Mutating a nanobody against an HNH nuclease domain-containing protein

Our target is an HNH nuclease domain-containing protein from Hymenobacteraceae, possibly just one domain of it: MVDNYSRYQKNLNLEDLFPVLSGVCACGCGNLLDNPRKKWYSNKCRDNSYIQFAIIKGNTGIIRKLLYQLDQGACRNCGVITPNWQADHILPVSNGGGACGISNFQTLCQDCHKEKTNNMVK

Our starting binder is this nanobody: EVQLVESGGGLVQAGESLRLSCAASGSISGFKTLGWYRQPPGKQREGVAAIVSNGHTGYAESVKGRFAISKANAKNTVYLQMNSLRPEDTAVYYCKVQLPYEVYWGQGTQVTVSS

Here is the predicted structure of the unmutated complex.
């Protein structure tokens, strides 16, 4: 069975997502390029692509920054606001959840994260 | 989740054509890019062709004018038409579907071009 379910892309290179191909912006925005050696239509296209690349590789710092913008450190289970929150996979990757999509992350305080982890039995 | 299955590879003579297919098991309607990559023997995987969501296409310079990427939306299938094949096109060819936060790869299909 091919492991296409895995979203952990540790050997993924930037070029595997955003190759230099003539005529089109590597980010997938659809804008045409005026130079076949050019990779990005704009700096915004480049910067957003670097963010997507980091997210797909599981860069917890970027994921945590985005999740903080959404939740402001408030536990989604109990509501406690804490600087020591966890970026928790709502559906664990081992159970088929997405590894890197922000929609599969939630802010949990340490106690709620521990409780969730302890309740996950095979 | 999306599974990709490539087909259409094989052994051909230089100058001949092949058409590769990539059938997707799940919906790819939200894709950012659809693409073909190849890994020549002993080399790193490289991009060959891509379709962006608005239908624009891009090609590696080494294949431009010889290869054509297309998709059949009703069949969830991506194609690569490879004309005027050369021995240096010998590689395992992979299909890729890229969504905003997901990337899926096929298992690969071998293309061997003999002189």
């Amino acid at each position: 069975m091919v492991d296409n379910y895995s979203r952990y892309q540790k050997n993924l290179n930037l070029e595997d997502l955003f190759p230099v191909l003539s005529g089109v912006c590597a980010c997938g925005c659809g804008n045409l390029l005026d130079n076949p050696r050019k990779k990005w239509y704009s700096n915004k296209c480049r910067d957003n692509s670097y963010i997507q690349f980091a997210i797909i590789k599981g860069n917890t710092g970027i994921i945590r920054k985005l999740l903080y913008q959404l939740d402001q450190g408030a536990c989604r289970n109990c509501g406690v606001i804490t600087p020591n929150w966890q970026a928790d996979h709502i559906l664990p990757v081992s159970n088929g959840g997405g590894a890197c999509g922000i929609s599969n992350f939630q802010t949990l305080c340490q106690d709620c994260h521990k409780e969730k982890t302890n309740n996950m039995v095979k | 989740e999306v599974q990709l299955v490539e087909s259409g590879g094989g052994l051909v003579q230089a100058g001949e054509s092949l058409r590769l297919s990539c059938a997707a098991s799940g919906s790819i309607s939200g894709f950012k890019t659809l693409g073909w990559y190849r890994q020549p023997p002993g080399k790193q995987r490289e991009g060959v062709a891509a379709i962006v969501s608005n239908g624009h296409t891009g090609y590696a310079e080494s294949v431009k004018g010889r290869f054509a990427i297309s998709k059949a939306n009703a069949k969830n299938t991506v194609y690569l038409q490879m004309n005027s094949l050369r021995p240096e096109d010998t590689a395992v060819y992979y299909c890729k579907v890229q969504l905003p936060y997901e990337v899926y790869w096929g298992q690969g299909t071998q293309v061997t071009v003999s002189s």

The site includes the target's helical residues E15, D16, L17 and Q52, and loop residues from F18 to L32. Binder Y37 and K96 hydrogen-bond to the backbone around target D16, while binder R45 forms a salt bridge with its side chain. The binder's CDR2 loop lies along target S22 and G30, and CDR3 covers target L17. Numbering runs sequentially along each chain, not by an antibody scheme.

Every structure and outcome we will see is computed rather than measured.

1. We begin with Y59→D in CDR2 and Q98→L in CDR3. Y59 hydrogen-bonds through its backbone to target S22, and Q98 rests on target L17. The modelled interface improves, so we keep both mutations. L98 now meets target F18, D59 retains a backbone bond to S22, binder K64 gains a bond to S22, and binder Y101 reaches target I102. Leucine probably suits this hydrophobic patch, and aspartate may orient K64, but we cannot divide the credit.

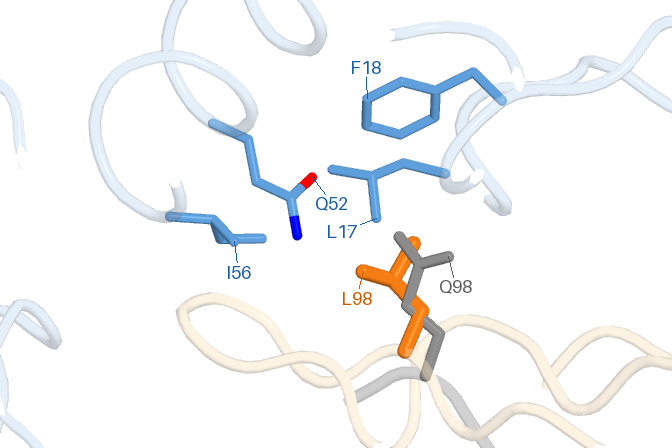
Q98→L beside target L17 and F18, with the old side chain gray, the new one orange and target residues blue. Dashes in these pictures mark polar contacts in a single prediction; the text counts only contacts that most of the models share.

2. Next come E102→A and Y104→K in CDR3. E102 only grazes target I56, and Y104 has no consistent partner. This design is predicted to bind far better and becomes the best design so far. K104 still makes no lasting contact, but binder A102 and L99 settle against target Y5. Binder Y101 trades target I55 and I102 for D3 and a backbone bond to Y5. A small, uncharged residue may let the loop approach Y5, though either mutation could be responsible.

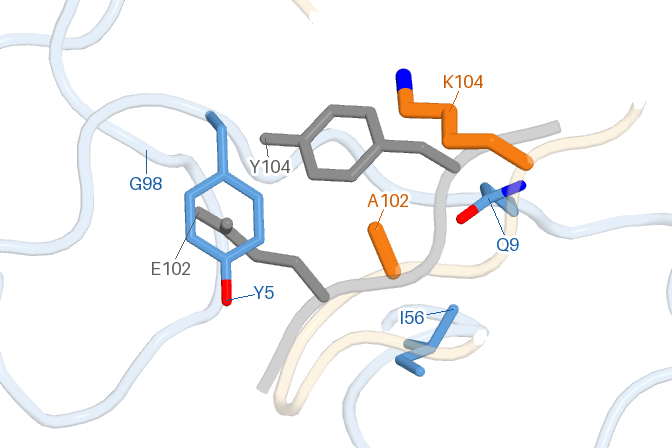
E102→A and Y104→K with target Y5, Q9 and I56.

3. Now take D59→Y with V103→I. D59's backbone bonds to target S22, while V103 touches target L12 and L17 and makes a backbone bond to Q9. Computed binding goes down sharply, and we keep neither. I103 retains the packing but loses the Q9 bond, binder K64 releases S22, and binder Y101 loses target D3 and its bond to Y5. The extra bulk may displace CDR3, while losing aspartate may free K64.

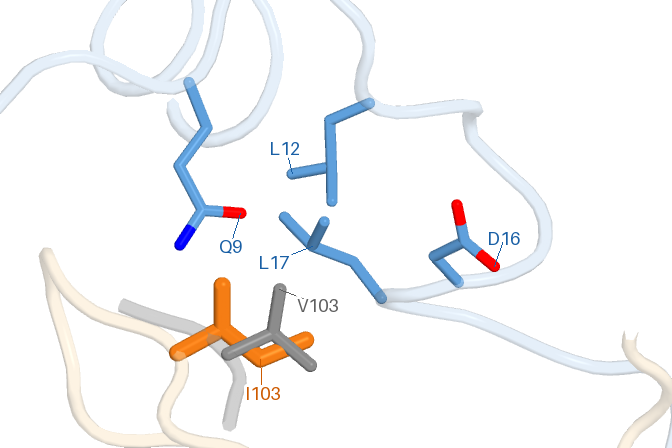
V103→I with target Q9, L12 and L17.

4. Returning to design 2, we try G58→T and A102→G. G58 skims target L21, S22 and V24, and A102 sits on target Y5. The result scores far below the best design so far. No reliable binding arrangement emerges, so we have no new contacts to read. Threonine may crowd CDR2, or glycine may loosen CDR3.

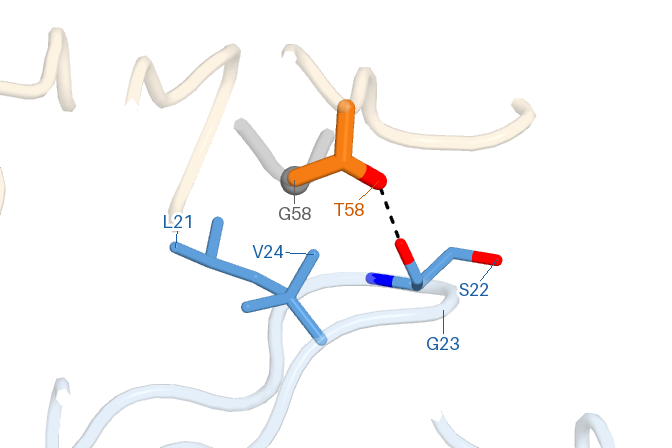
G58→T with target L21, S22 and V24.

5. Here D59→Y accompanies L98→F. D59 bonds to target S22, and L98 lies against target L17 and F18. The modelled interface deteriorates badly, leaving the binder's placement uncertain. Phenylalanine is hydrophobic too, but its ring may not fit.

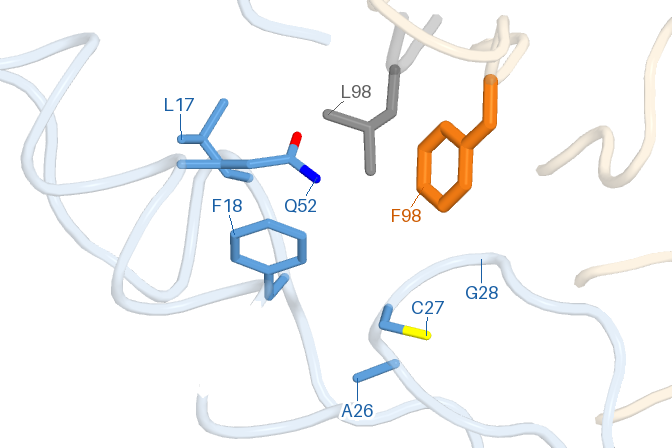
L98→F with target L17, F18 and C27.

6. Consider Y101→K with A102→G. Both old residues touch target Y5, and Y101 also contacts target D3 and G101. The pair is predicted to be very damaging. Without a dependable structure, we can only suspect that the missing ring and methyl group leave Y5 poorly covered.

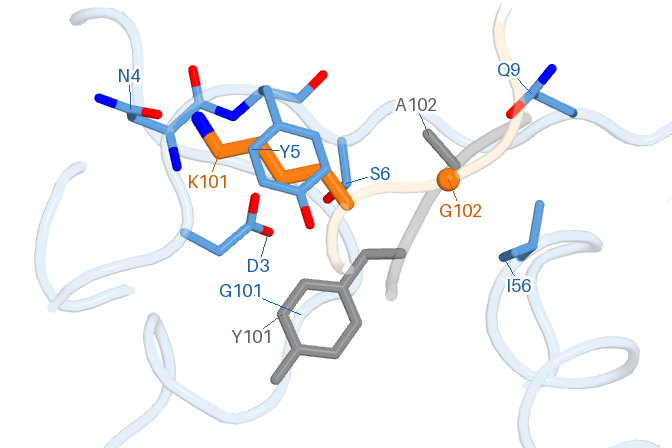
Y101→K and A102→G, overlaid on the earlier pose, with target D3 and Y5.

7. We turn to T57→I and L98→I. T57 brushes target S22 to V24, while L98 contacts target L17 and F18. Computed binding drops steeply, and the docking is uncertain. Branching nearer the backbone might hinder packing at 98, although the CDR2 mutation could also matter.

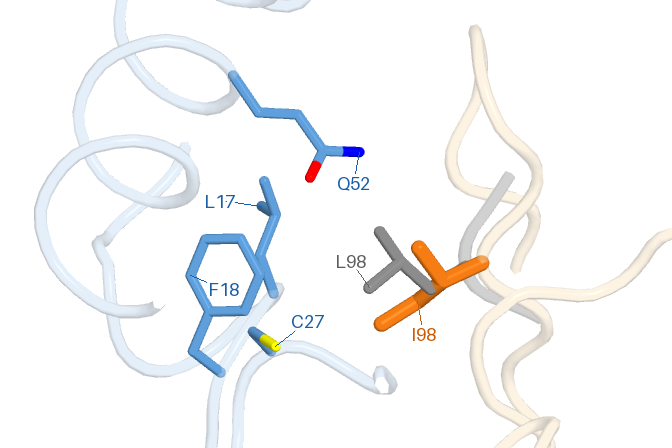
L98→I, overlaid on the earlier pose, with target L17 and F18.

8. G58→Y and A102→T enlarge the glycine near target S22 and the alanine on target Y5. This design is predicted to bind much worse. It finds no convincing placement, perhaps because one or both positions lack room.

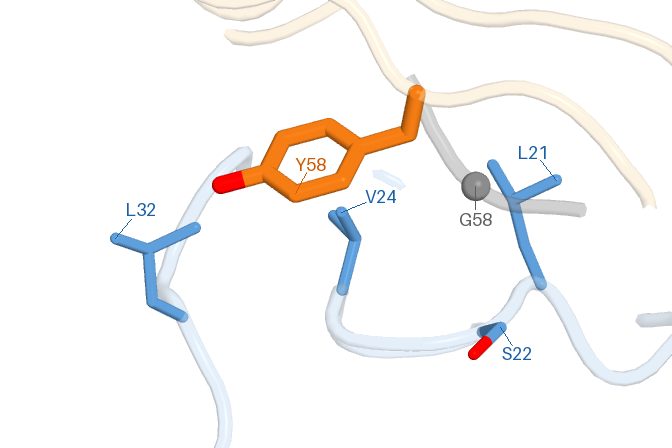
G58→Y with target L21, S22, V24 and L32.

9. Now we pair K32→W in CDR1 with V103→T. K32 hydrogen-bonds to target Q52 and the C27 backbone, and V103 rests on target L12 and L17. The design scores far below design 2, with no trustworthy contacts. Tryptophan probably cannot reproduce lysine's bonds, and threonine would put a hydroxyl against leucines.

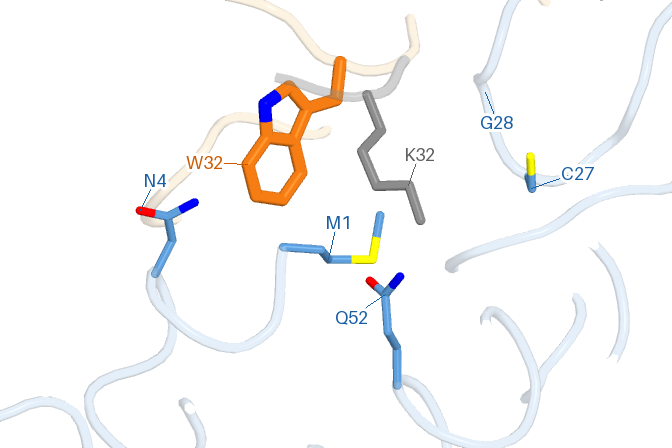
K32→W with target C27, G28 and Q52.

10. With D59→I and Y101→D, we alter the partner of target S22 and the ring on target D3, Y5 and G101. The modelled interface deteriorates greatly. I59 keeps its backbone bonds, but binder K64 again loses S22. D101 touches only target G101, and binder L99 and A102 leave Y5. Losing the ring plausibly undoes this cluster, and target D3 may repel the new charge.

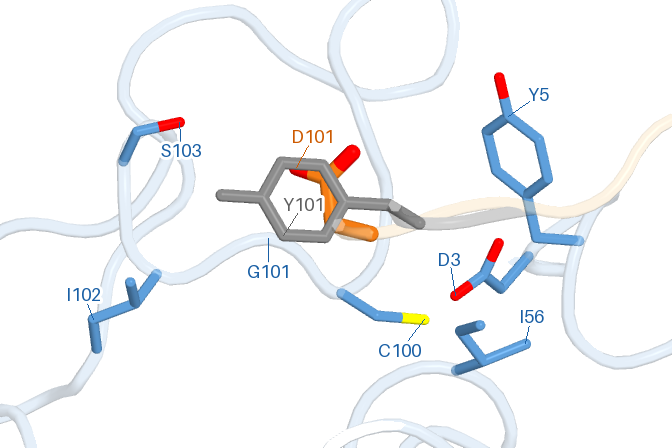
Y101→D with target D3, Y5 and G101.

11. Still working from design 2, we make G58→S, near target S22, and L98→N, on target L17 and F18. Predicted binding is far worse, and the complex is poorly defined. Polar asparagine is probably a poor match for those hydrophobic side chains, though serine may contribute.

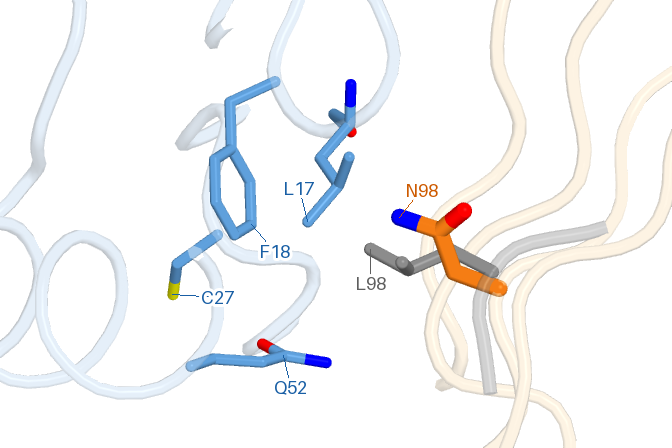
L98→N, overlaid on the earlier pose, with target L17 and F18.

12. L98→V and P100→D both lie in CDR3, where L98 covers target L17 and F18 and P100's backbone bonds to target Q52. Together they are predicted to be severely damaging. No clear pose results; valine may reach too little of the patch, or the loop may need proline's rigidity.

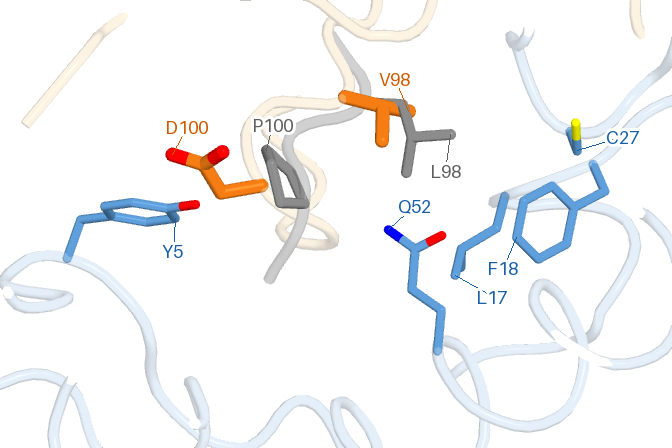
L98→V and P100→D, overlaid on the earlier pose, with target L17, F18 and Q52.

13. In CDR2 we try V52→K and D59→S. V52 nestles against target V24, G28 and G30, and D59 bonds to target S22. Computed binding goes far down. The geometry is unresolved, but a long, charged lysine seems ill suited to such close packing.

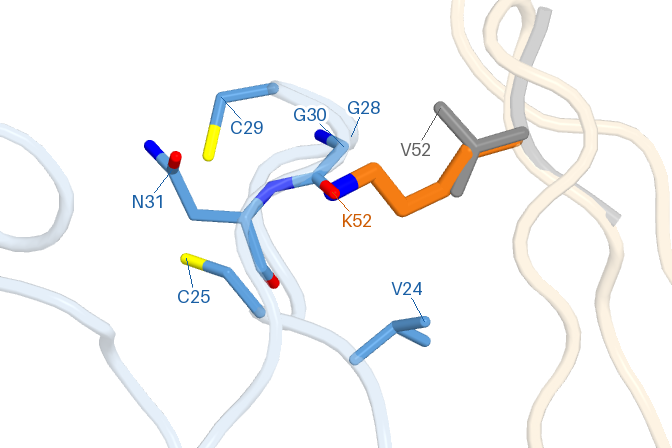
V52→K, overlaid on the earlier pose, with target V24, G28 and G30.

14. Next are T57→V and D59→G. T57 lightly touches target S22 to V24, beside D59's bonds to S22. This pair scores far below the best design so far, without a credible pose. Glycine can still make backbone bonds, so added flexibility or the loss of polar side chains may be responsible.

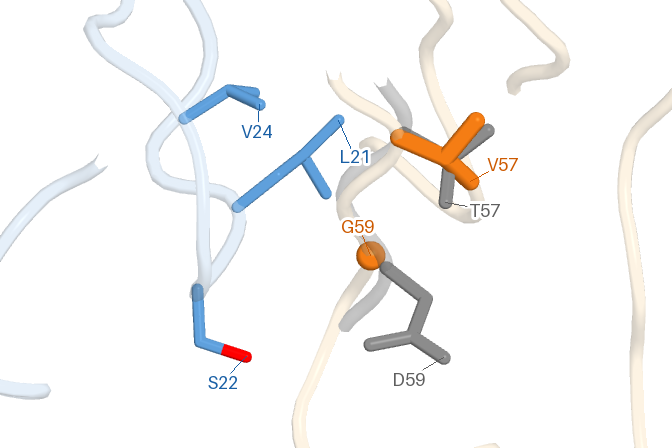
D59→G and T57→V, overlaid on the earlier pose, with target S22 and V24.

15. Take G58→V with L99→K. G58 grazes the target loop around S22, while L99 leans on target Y5 and makes a backbone bond to Q52. The modelled interface deteriorates sharply, and we cannot place the binder reliably. Valine may crowd the loop, and lysine may cover Y5 less well.

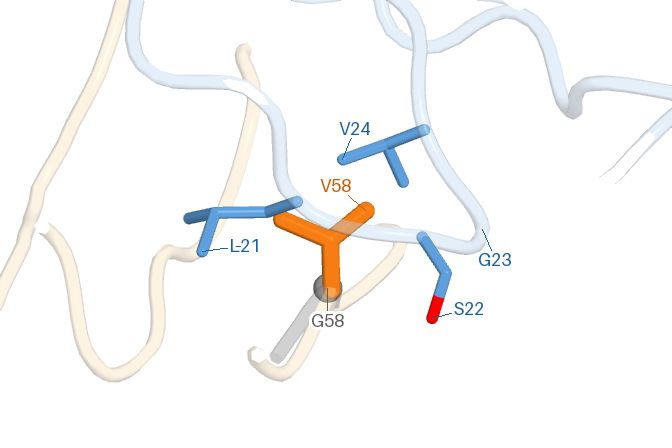
G58→V, overlaid on the earlier pose, with target L21, S22 and V24.

16. G58→Q and L99→H revisit those positions, next to target S22 and Y5 respectively. The design is predicted to bind far worse. Its contacts are too uncertain to explain why, though crowding and lost leucine packing remain plausible.

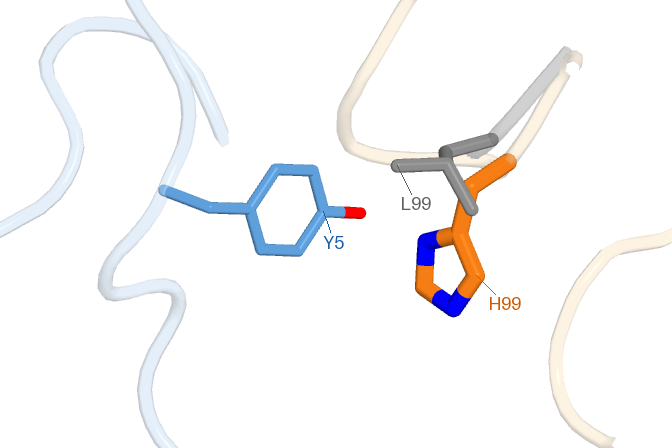
L99→H, overlaid on the earlier pose, with target Y5.

17. Here we combine G58→S, beside target S22, with P100→V, where the backbone bonds to target Q52. Computed binding falls heavily, and no settled arrangement appears. Glycine and proline both have unusual backbone preferences, so either replacement might reshape its loop.

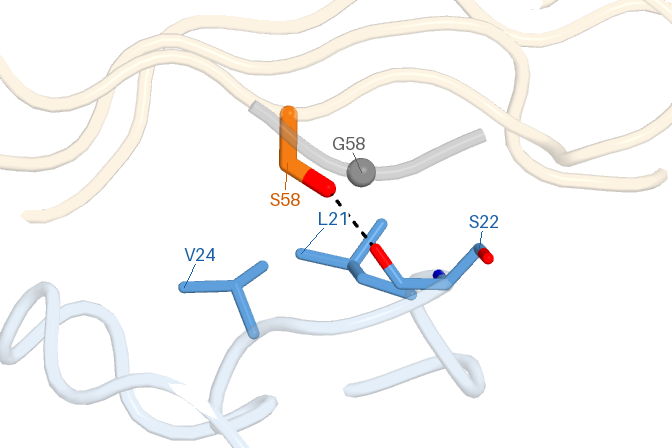
G58→S with target L21, S22 and V24.

18. D59→Y and Y101→K replace the aspartate at target S22 and the tyrosine on target D3, Y5 and G101. The combination is predicted to be highly damaging, and we keep neither. No reliable contacts emerge, but K64's support and the ring's packing may both be lost.

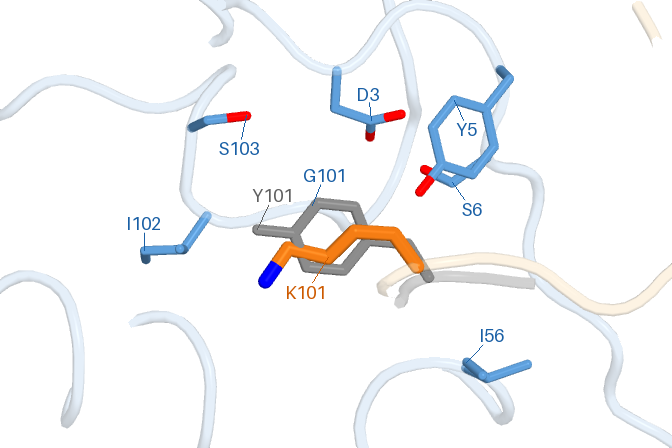
Y101→K, overlaid on the earlier pose, with target D3, Y5 and G101.

The best overall is design 2, carrying Y59→D, Q98→L, E102→A and Y104→K. It is predicted to bind far better than the start, with moderate confidence in its modelled interface.

Here is its sequence: EVQLVESGGGLVQAGESLRLSCAASGSISGFKTLGWYRQPPGKQREGVAAIVSNGHTGDAESVKGRFAISKANAKNTVYLQMNSLRPEDTAVYYCKVLLPYAVKWGQGTQVTVSS

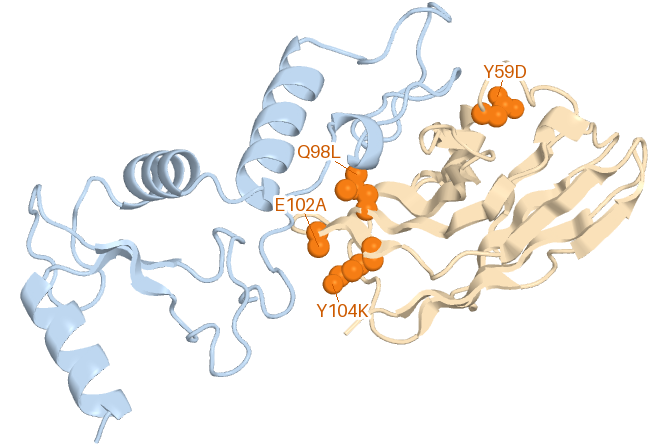
The final complex, with the target pale blue, the binder pale orange and the mutated side chains as orange spheres.

So what does this target want? The predictions favor a closely fitted, largely hydrophobic CDR3: binder L98 on target L17 and F18, binder V103 on target L12 and L17, and binder L99, aromatic Y101 and small A102 around target Y5, with P100 perhaps holding the loop's shape. In CDR2 they favor compact V52, glycine at 58, and aspartate at 59, which accompanies the bond from binder K64 to target S22. Binder K32, Y37, R45, N54, H56 and K96 supply polar contacts, though of these only K32 is ever varied.

The predictions argue against bulk at binder position 58, charge at 52, 99 or 101, and even similar-looking substitutes for L98 or V103. Because every mutation comes with a partner, each of these preferences remains an inference.